Nanobody mutations at the interface with a bacterial DUF4442 domain-containing protein

The starting design is a 113-residue nanobody (VHH) that sits against a loop and neighbouring strands of a bacterial DUF4442 domain-containing protein. Every structure and binding effect described here is a computational prediction, not a measurement.

Target: MNRLRKLFTERTRESFSLRWFGLTKIPLLSYVGISVAEVSPERMVVRIPLRRRTRNHLGSMYFGVLCVGADCAAGALAMYLIRRQPEHIALVFKDFNAGFLKRAEGEVEFCCSQGKEIADLVAQAAASDERVERQVEVIATVPSSGLEPVARFKLTLSLKKRAKPGQSGQAIAAS

Starting design: QVQLQESGGGLVQPGGSLRLSCAASGTTFSSSIWGWYRQAPGKERELVASINFNGYTYYAESVEGRFTISRDNVKNTLYLQMNSLKPEDTAMYYCRDLTSDSWGQGTQVTVSS

Structure prediction before any mutation:
Amino acid sequence: MNRLRKLFTERTRESFSLRWFGLTKIPLLSYVGISVAEVSPERMVVRIPLRRRTRNHLGSMYFGVLCVGADCAAGALAMYLIRRQPEHIALVFKDFNAGFLKRAEGEVEFCCSQGKEIADLVAQAAASDERVERQVEVIATVPSSGLEPVARFKLTLSLKKRAKPGQSGQAIAAS
Amino acid sequence: QVQLQESGGGLVQPGGSLRLSCAASGTTFSSSIWGWYRQAPGKERELVASINFNGYTYYAESVEGRFTISRDNVKNTLYLQMNSLKPEDTAMYYCRDLTSDSWGQGTQVTVSS
């Protein structure tokens, strides 16, 4: 009971945080209707619906929207983990590589399952003054169509400890 | 490196049952999306069933209600329970780690009277 309540509350909190961030900092996130479907120290799953706002001229999800979803899955997981420790750490993505495998003909889920690797990177960034980097992967699926990946993304997460509070929160914009 | 080993195939009569297993190593089994595929002679490989890390499942229309995908995160093993088998289910069956895009070598299922 308490474990299910805790997971439900944390999912709702992270989805609200992502939507609030979209309303105030990155309006594109609000426009595509992104939400958090799952969050834990190990993984982040975000969801984007297939609607007129997110589809291309052929009725599939527009590839730019798929890129937004991938950016958010990795970025939201990294920010979730950064917020769980006291140091102020800036996040940017150094690069972004996308492989589009199938047409996305439904609601898309974007999953980053590398929470352990990202937490280790956060710890490295917190322990030094040097910039630390790691490539992470995001997998996009359409659950209604069988969970076969429709796209794979590789993003290089780049973290650096900051000296001042209040400058955090711009990391997603740098991607 | 990911290693996937299927087992449990064989010859069975129509209406019979088989349980396929796929033992996995070299992967983060509990964090991956898993699938069973099959390839009948002269046909392309097709997805039969899949399961993600939170237990959501998908089934091809041709097997829904007859086949059940499941996973054991302690044993790092993927299963496919196949009931009410039909001659049309005759194929080579493969497990796939959809997250790493790794394939097993396959196990033959033959349904004939």

Numbering is sequential along each chain and follows no antibody scheme. The binder surrounds the target's P143–P149 loop with I33 of CDR1, framework residues Y37 and L47, CDR2 residues S50, N52, Y56 and Y58, and L98 of CDR3. Binder F53 lies across target strand residues E38, R43, V45 and C111, while the CDR3 backbone hydrogen-bonds to target R152. This design is the first running best.

1. The first candidate carries F53Q in CDR2, and its predicted hold on the target is looser. The phenylalanine ring covers target E38, R43, V45 and C111, whereas the glutamine variant cannot be placed reliably. A flexible polar side chain probably substitutes poorly for a flat ring here.

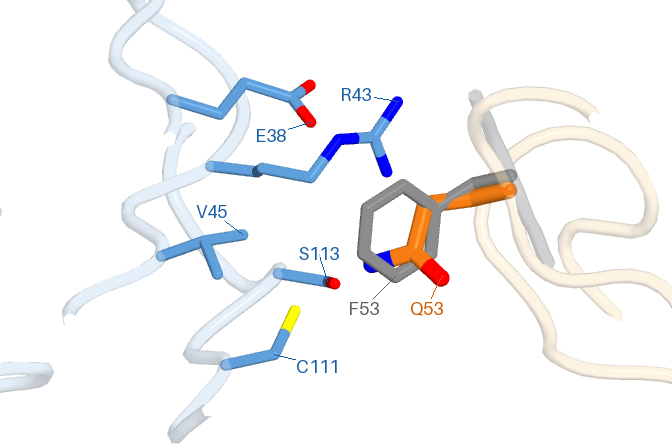
F53Q, overlaid on the earlier pose, with the old side chain gray, the new one orange and target E38, R43, V45 and C111 blue. Here and below, any dashes link polar atoms that lie close in one sampled model; the text counts only contacts that most of the models share.

2. Versus the running best, D101E in CDR3 is predicted to bind about equally well. Aspartate only grazes target R152, while the longer glutamate forms a salt bridge with it. Binder L98 loses contact with target P149, which may offset that gain. The mutation is not kept.

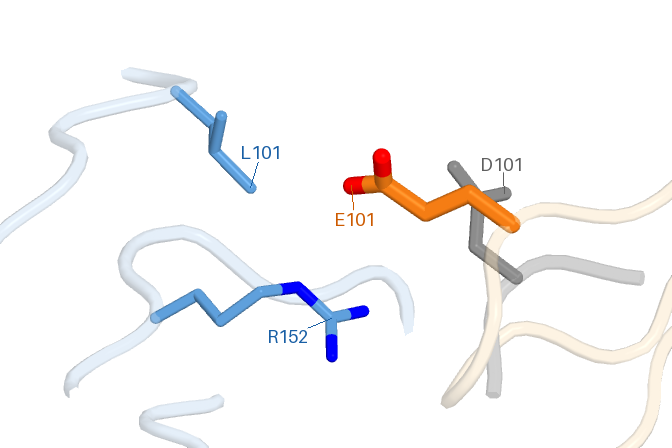
D101E beside target L101 and R152.

3. As a variant of the running best, N54S in CDR2 is a stronger predicted binder. Asparagine makes little contact with target E38, but serine hydrogen-bonds to it, suggesting that the short hydroxyl side chain is better placed for this carboxylate. N54S is carried forward.

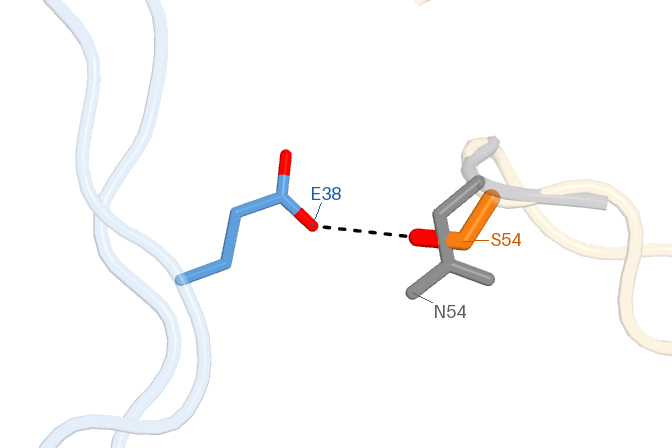
N54S beside target E38.

4. With L98M in CDR3, the binder is computed to outperform the running best. Both residues rest on target E148 and P149 and bond to target R152 through the backbone, while binder I33 loses its packing on target L147. These contacts do not explain the gain. L98M is kept.

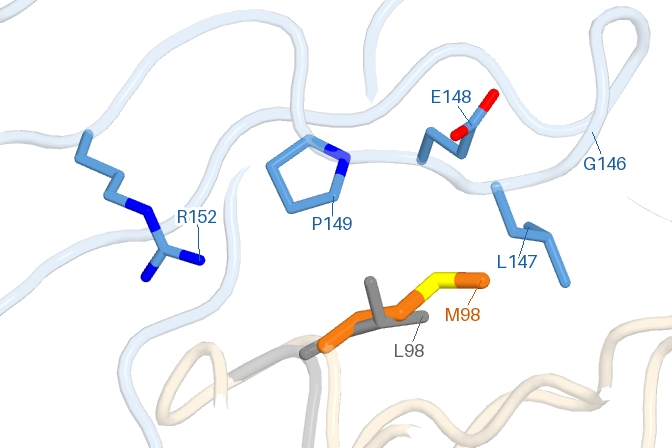
L98M with target E148, P149 and R152.

5. The mutation is S50T in CDR2, and the modelled hold becomes far looser. Serine hydrogen-bonds to the backbone of target G146 and lies against target L147; threonine yields no dependable binding arrangement. Since the hydroxyl remains, the added methyl group probably crowds the loop.

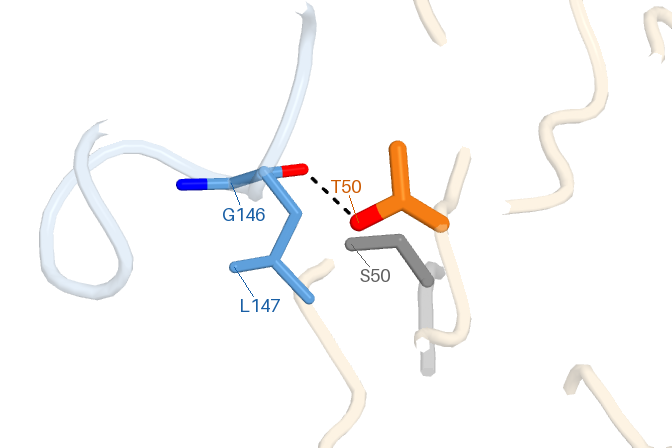
S50T beside target G146 and L147.

6. Compared with the running best, I33L in CDR1 is expected to bind worse. Isoleucine only brushes target I139, T141 and L147, whereas leucine packs against target L147 and P149. The closer packing leaves the decline unexplained, and I33 stays.

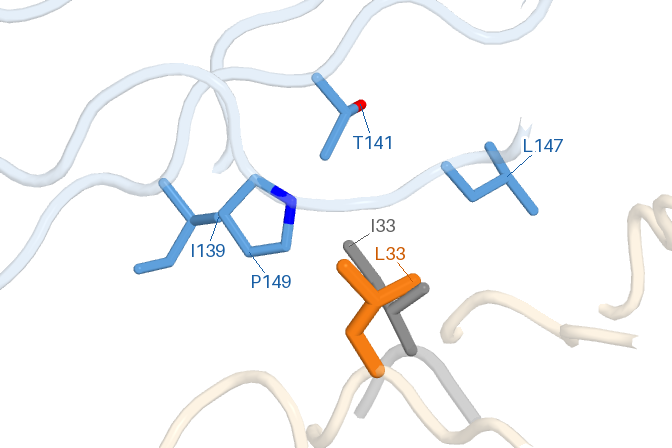
I33L with target I139, T141, L147 and P149.

7. The I33R variant is a far weaker predicted binder. Isoleucine's light contact with target I139, T141 and L147 gives way to an uncertain pose. This largely nonpolar patch is probably a poor home for a long, charged side chain.

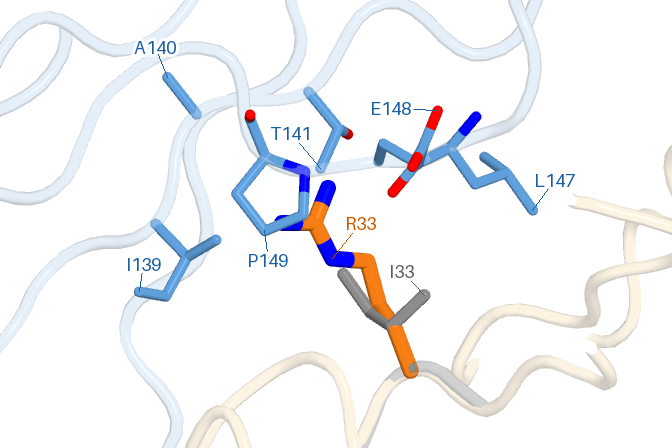
I33R, overlaid on the earlier pose, near target I139, T141 and L147.

8. With S31A in CDR1, the binder is predicted to perform much like the running best. Serine hydrogen-bonds to target R43, while alanine merely skims target R43 and S113. That bond appears to contribute little, and the running best is unchanged.

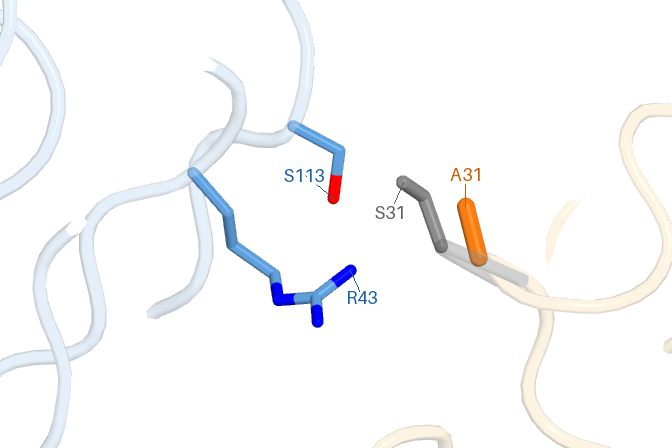
S31A beside target R43 and S113.

9. The mutation is F53Y, and the computed hold is tighter. Tyrosine keeps the ring's packing on target R43, V45 and C111, adding a hydrogen bond to target E109 and another from its backbone to target R43. Elsewhere, binder I33 regains target L147, while binder L47 and S50 lose their contacts with target G146. The new bonds plausibly outweigh those losses, and F53Y is adopted.

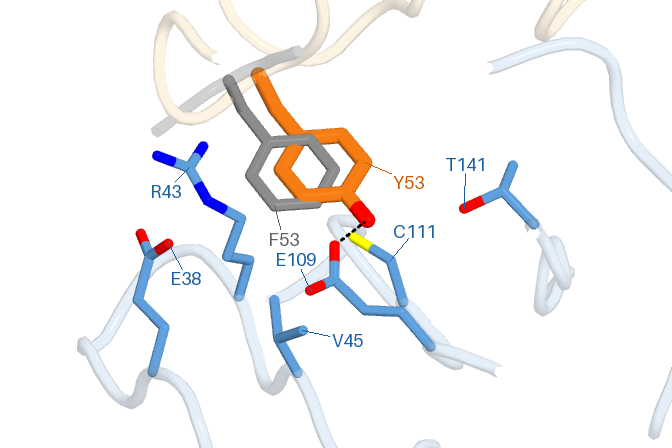
F53Y with target R43, V45, E109 and C111.

10. Versus the running best, R96K/T99V in CDR3 binds better in the prediction. Arginine forms a salt bridge with target E148 but lies near the positive target R152; lysine has no persistent target contact. Valine preserves threonine's backbone bond to target R152, and binder L47 and S50 recover their contacts with target G146. Reduced repulsion may help, but neither mutation is tested alone. Both are carried forward.

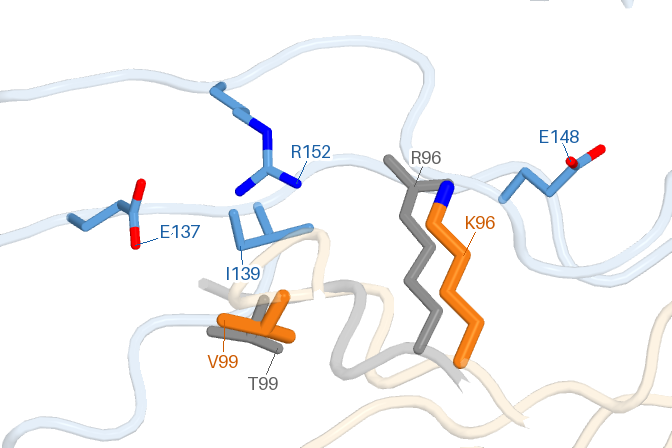
R96K/T99V with target E137, I139, E148 and R152.

11. As a variant of the running best, S50R is expected to be a far weaker binder. Serine fits against target G146 and L147, but with arginine the complex has no reliable arrangement. As with threonine, lack of room is a likely cause.

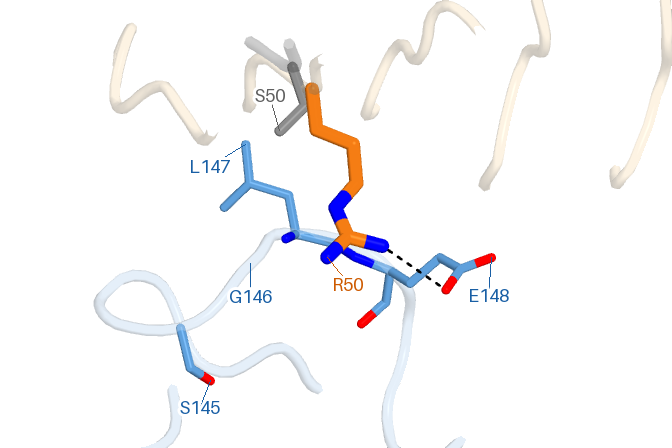
S50R beside target S145, G146, L147 and E148.

12. With Y53W, the modelled binder underperforms the running best. Tryptophan still covers target R43, V45 and C111 and makes a backbone bond to target R43, but lacks tyrosine's packing and hydrogen bond with target E109. Phenylalanine also lacks that bond, which supports a role for the tyrosine hydroxyl.

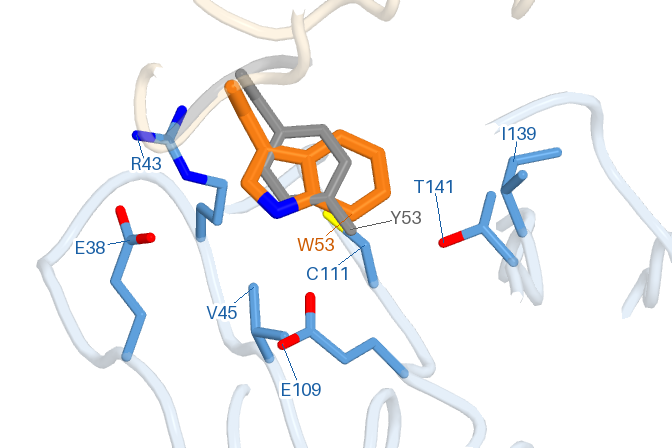
Y53W with target R43, V45, E109 and C111.

13. The mutation is S50D, and the predicted hold is far looser. Serine donates a hydrogen bond to the backbone of target G146, whereas the aspartate variant cannot be positioned with confidence. Its extra bulk and a negative charge near target E148 may both be unfavourable.

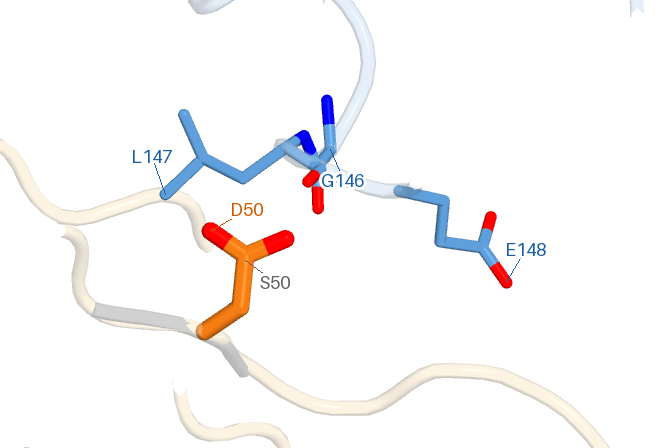
S50D, overlaid on the earlier pose, near target G146, L147 and E148.

14. Against the running best, I51F in CDR2 is computed to bind worse. Both side chains have only marginal contact with target L147, and binder Y56 gains a hydrogen bond to target R47. The contacts offer no clear reason for the loss.

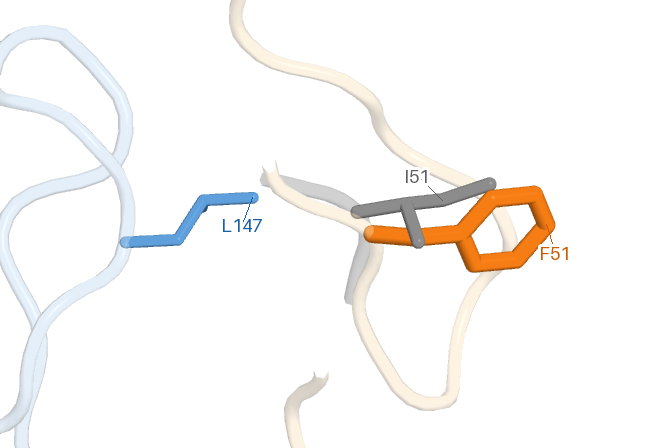
I51F near target L147.

15. The CDR2 variant Y56P/Y58L is a far weaker predicted binder. Binder Y56 rests on target P143 and L147, and binder Y58 spans target S144 through L147; without them, the pose is uncertain. Lost aromatic surface and proline's backbone constraint are both plausible causes, and this candidate cannot separate them.

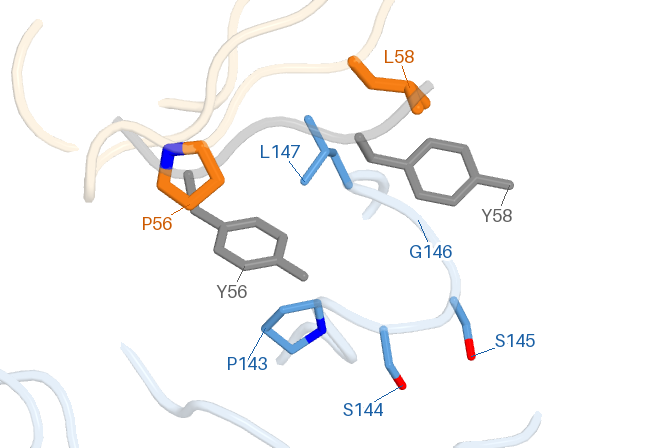
Y56P/Y58L along target P143 through L147.

16. With I33E/D101K, in CDR1 and CDR3, the binder is predicted to fall far below the running best. Isoleucine packs against target L147 and aspartate grazes target R152, but the double mutant has no dependable pose. An acid beside nonpolar residues, a lysine near arginine, or both may be responsible.

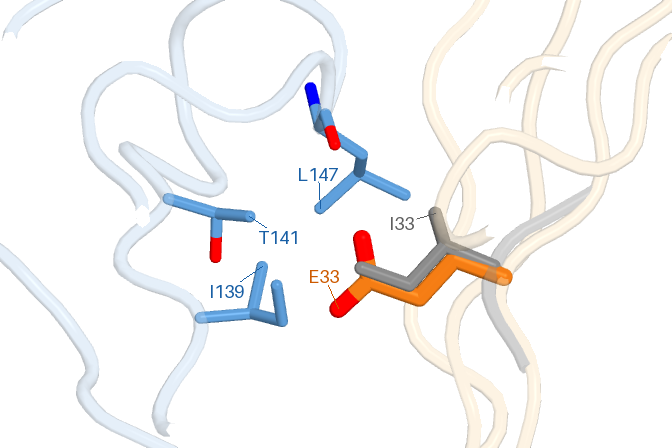
I33E, overlaid on the earlier pose, near target I139, T141 and L147.

17. The mutation is S54Y, and the computed hold is far looser. Tyrosine trades serine's bond to target E38 for bonds to target R47 and E109, also packing on the latter. Binder Y53 loses its own bond to target E109, and binder Y58 loses target L147. The large ring appears to displace more useful interactions than it adds.

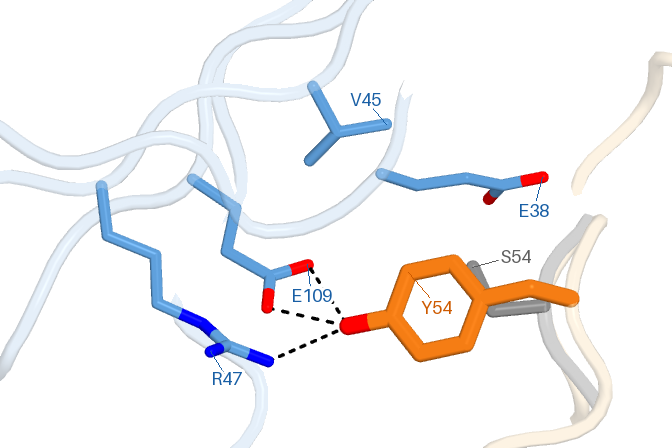
S54Y with target E38, V45, R47 and E109.

18. Versus the running best, S50L is predicted to bind far worse. Serine's close fit against target G146 and L147 gives way to an unreliable placement. Leucine is larger and has no hydroxyl, consistent with a site too cramped for any replacement tried.

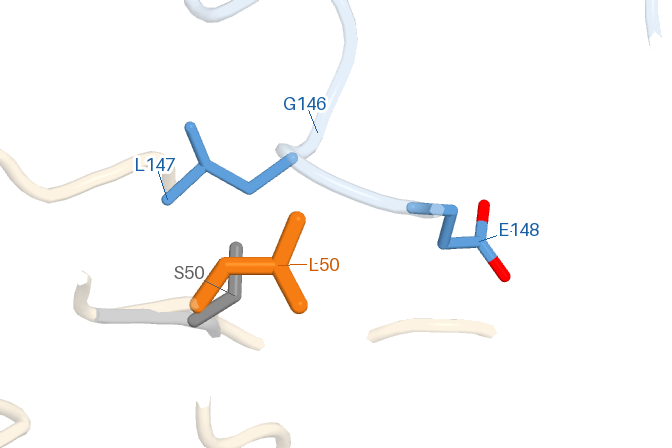
S50L, overlaid on the earlier pose, near target G146, L147 and E148.

The best design overall is candidate 10, which carries F53Y/N54S/R96K/L98M/T99V. It is predicted to bind far better than the starting design, and its interface is modelled with confidence.

Final design: QVQLQESGGGLVQPGGSLRLSCAASGTTFSSSIWGWYRQAPGKERELVASINYSGYTYYAESVEGRFTISRDNVKNTLYLQMNSLKPEDTAMYYCKDMVSDSWGQGTQVTVSS

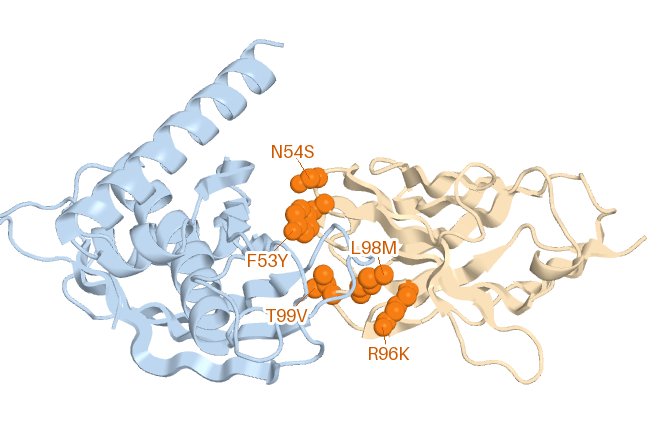
The final complex, with the target pale blue, the binder pale orange and side chains that differ from the start as orange spheres.

On the target's strands, the predictions favor tyrosine at binder position 53, covering target R43, V45 and C111 and bonding to target E109. Next to it, they favor a small serine at 54 that bonds to target E38.

Around the target's P143–P149 loop, they favor serine at binder position 50, isoleucine at 33 and the tyrosine pair at 56 and 58. Binder Y37, L47 and N52 also contact this loop but are not varied. In CDR3, methionine is preferred to leucine at 98, and K96 with V99 is favored as a pair, with the backbone at 98 and 99 bonding to target R152.

The changes to avoid are anything larger than serine at binder position 50, bulky rings at 51 or 54, leucine or arginine at 33, and removal of the aromatic rings that face the target. Added contacts alone are a poor guide, since several candidates gain a salt bridge, hydrogen bond or packing without any gain in predicted binding.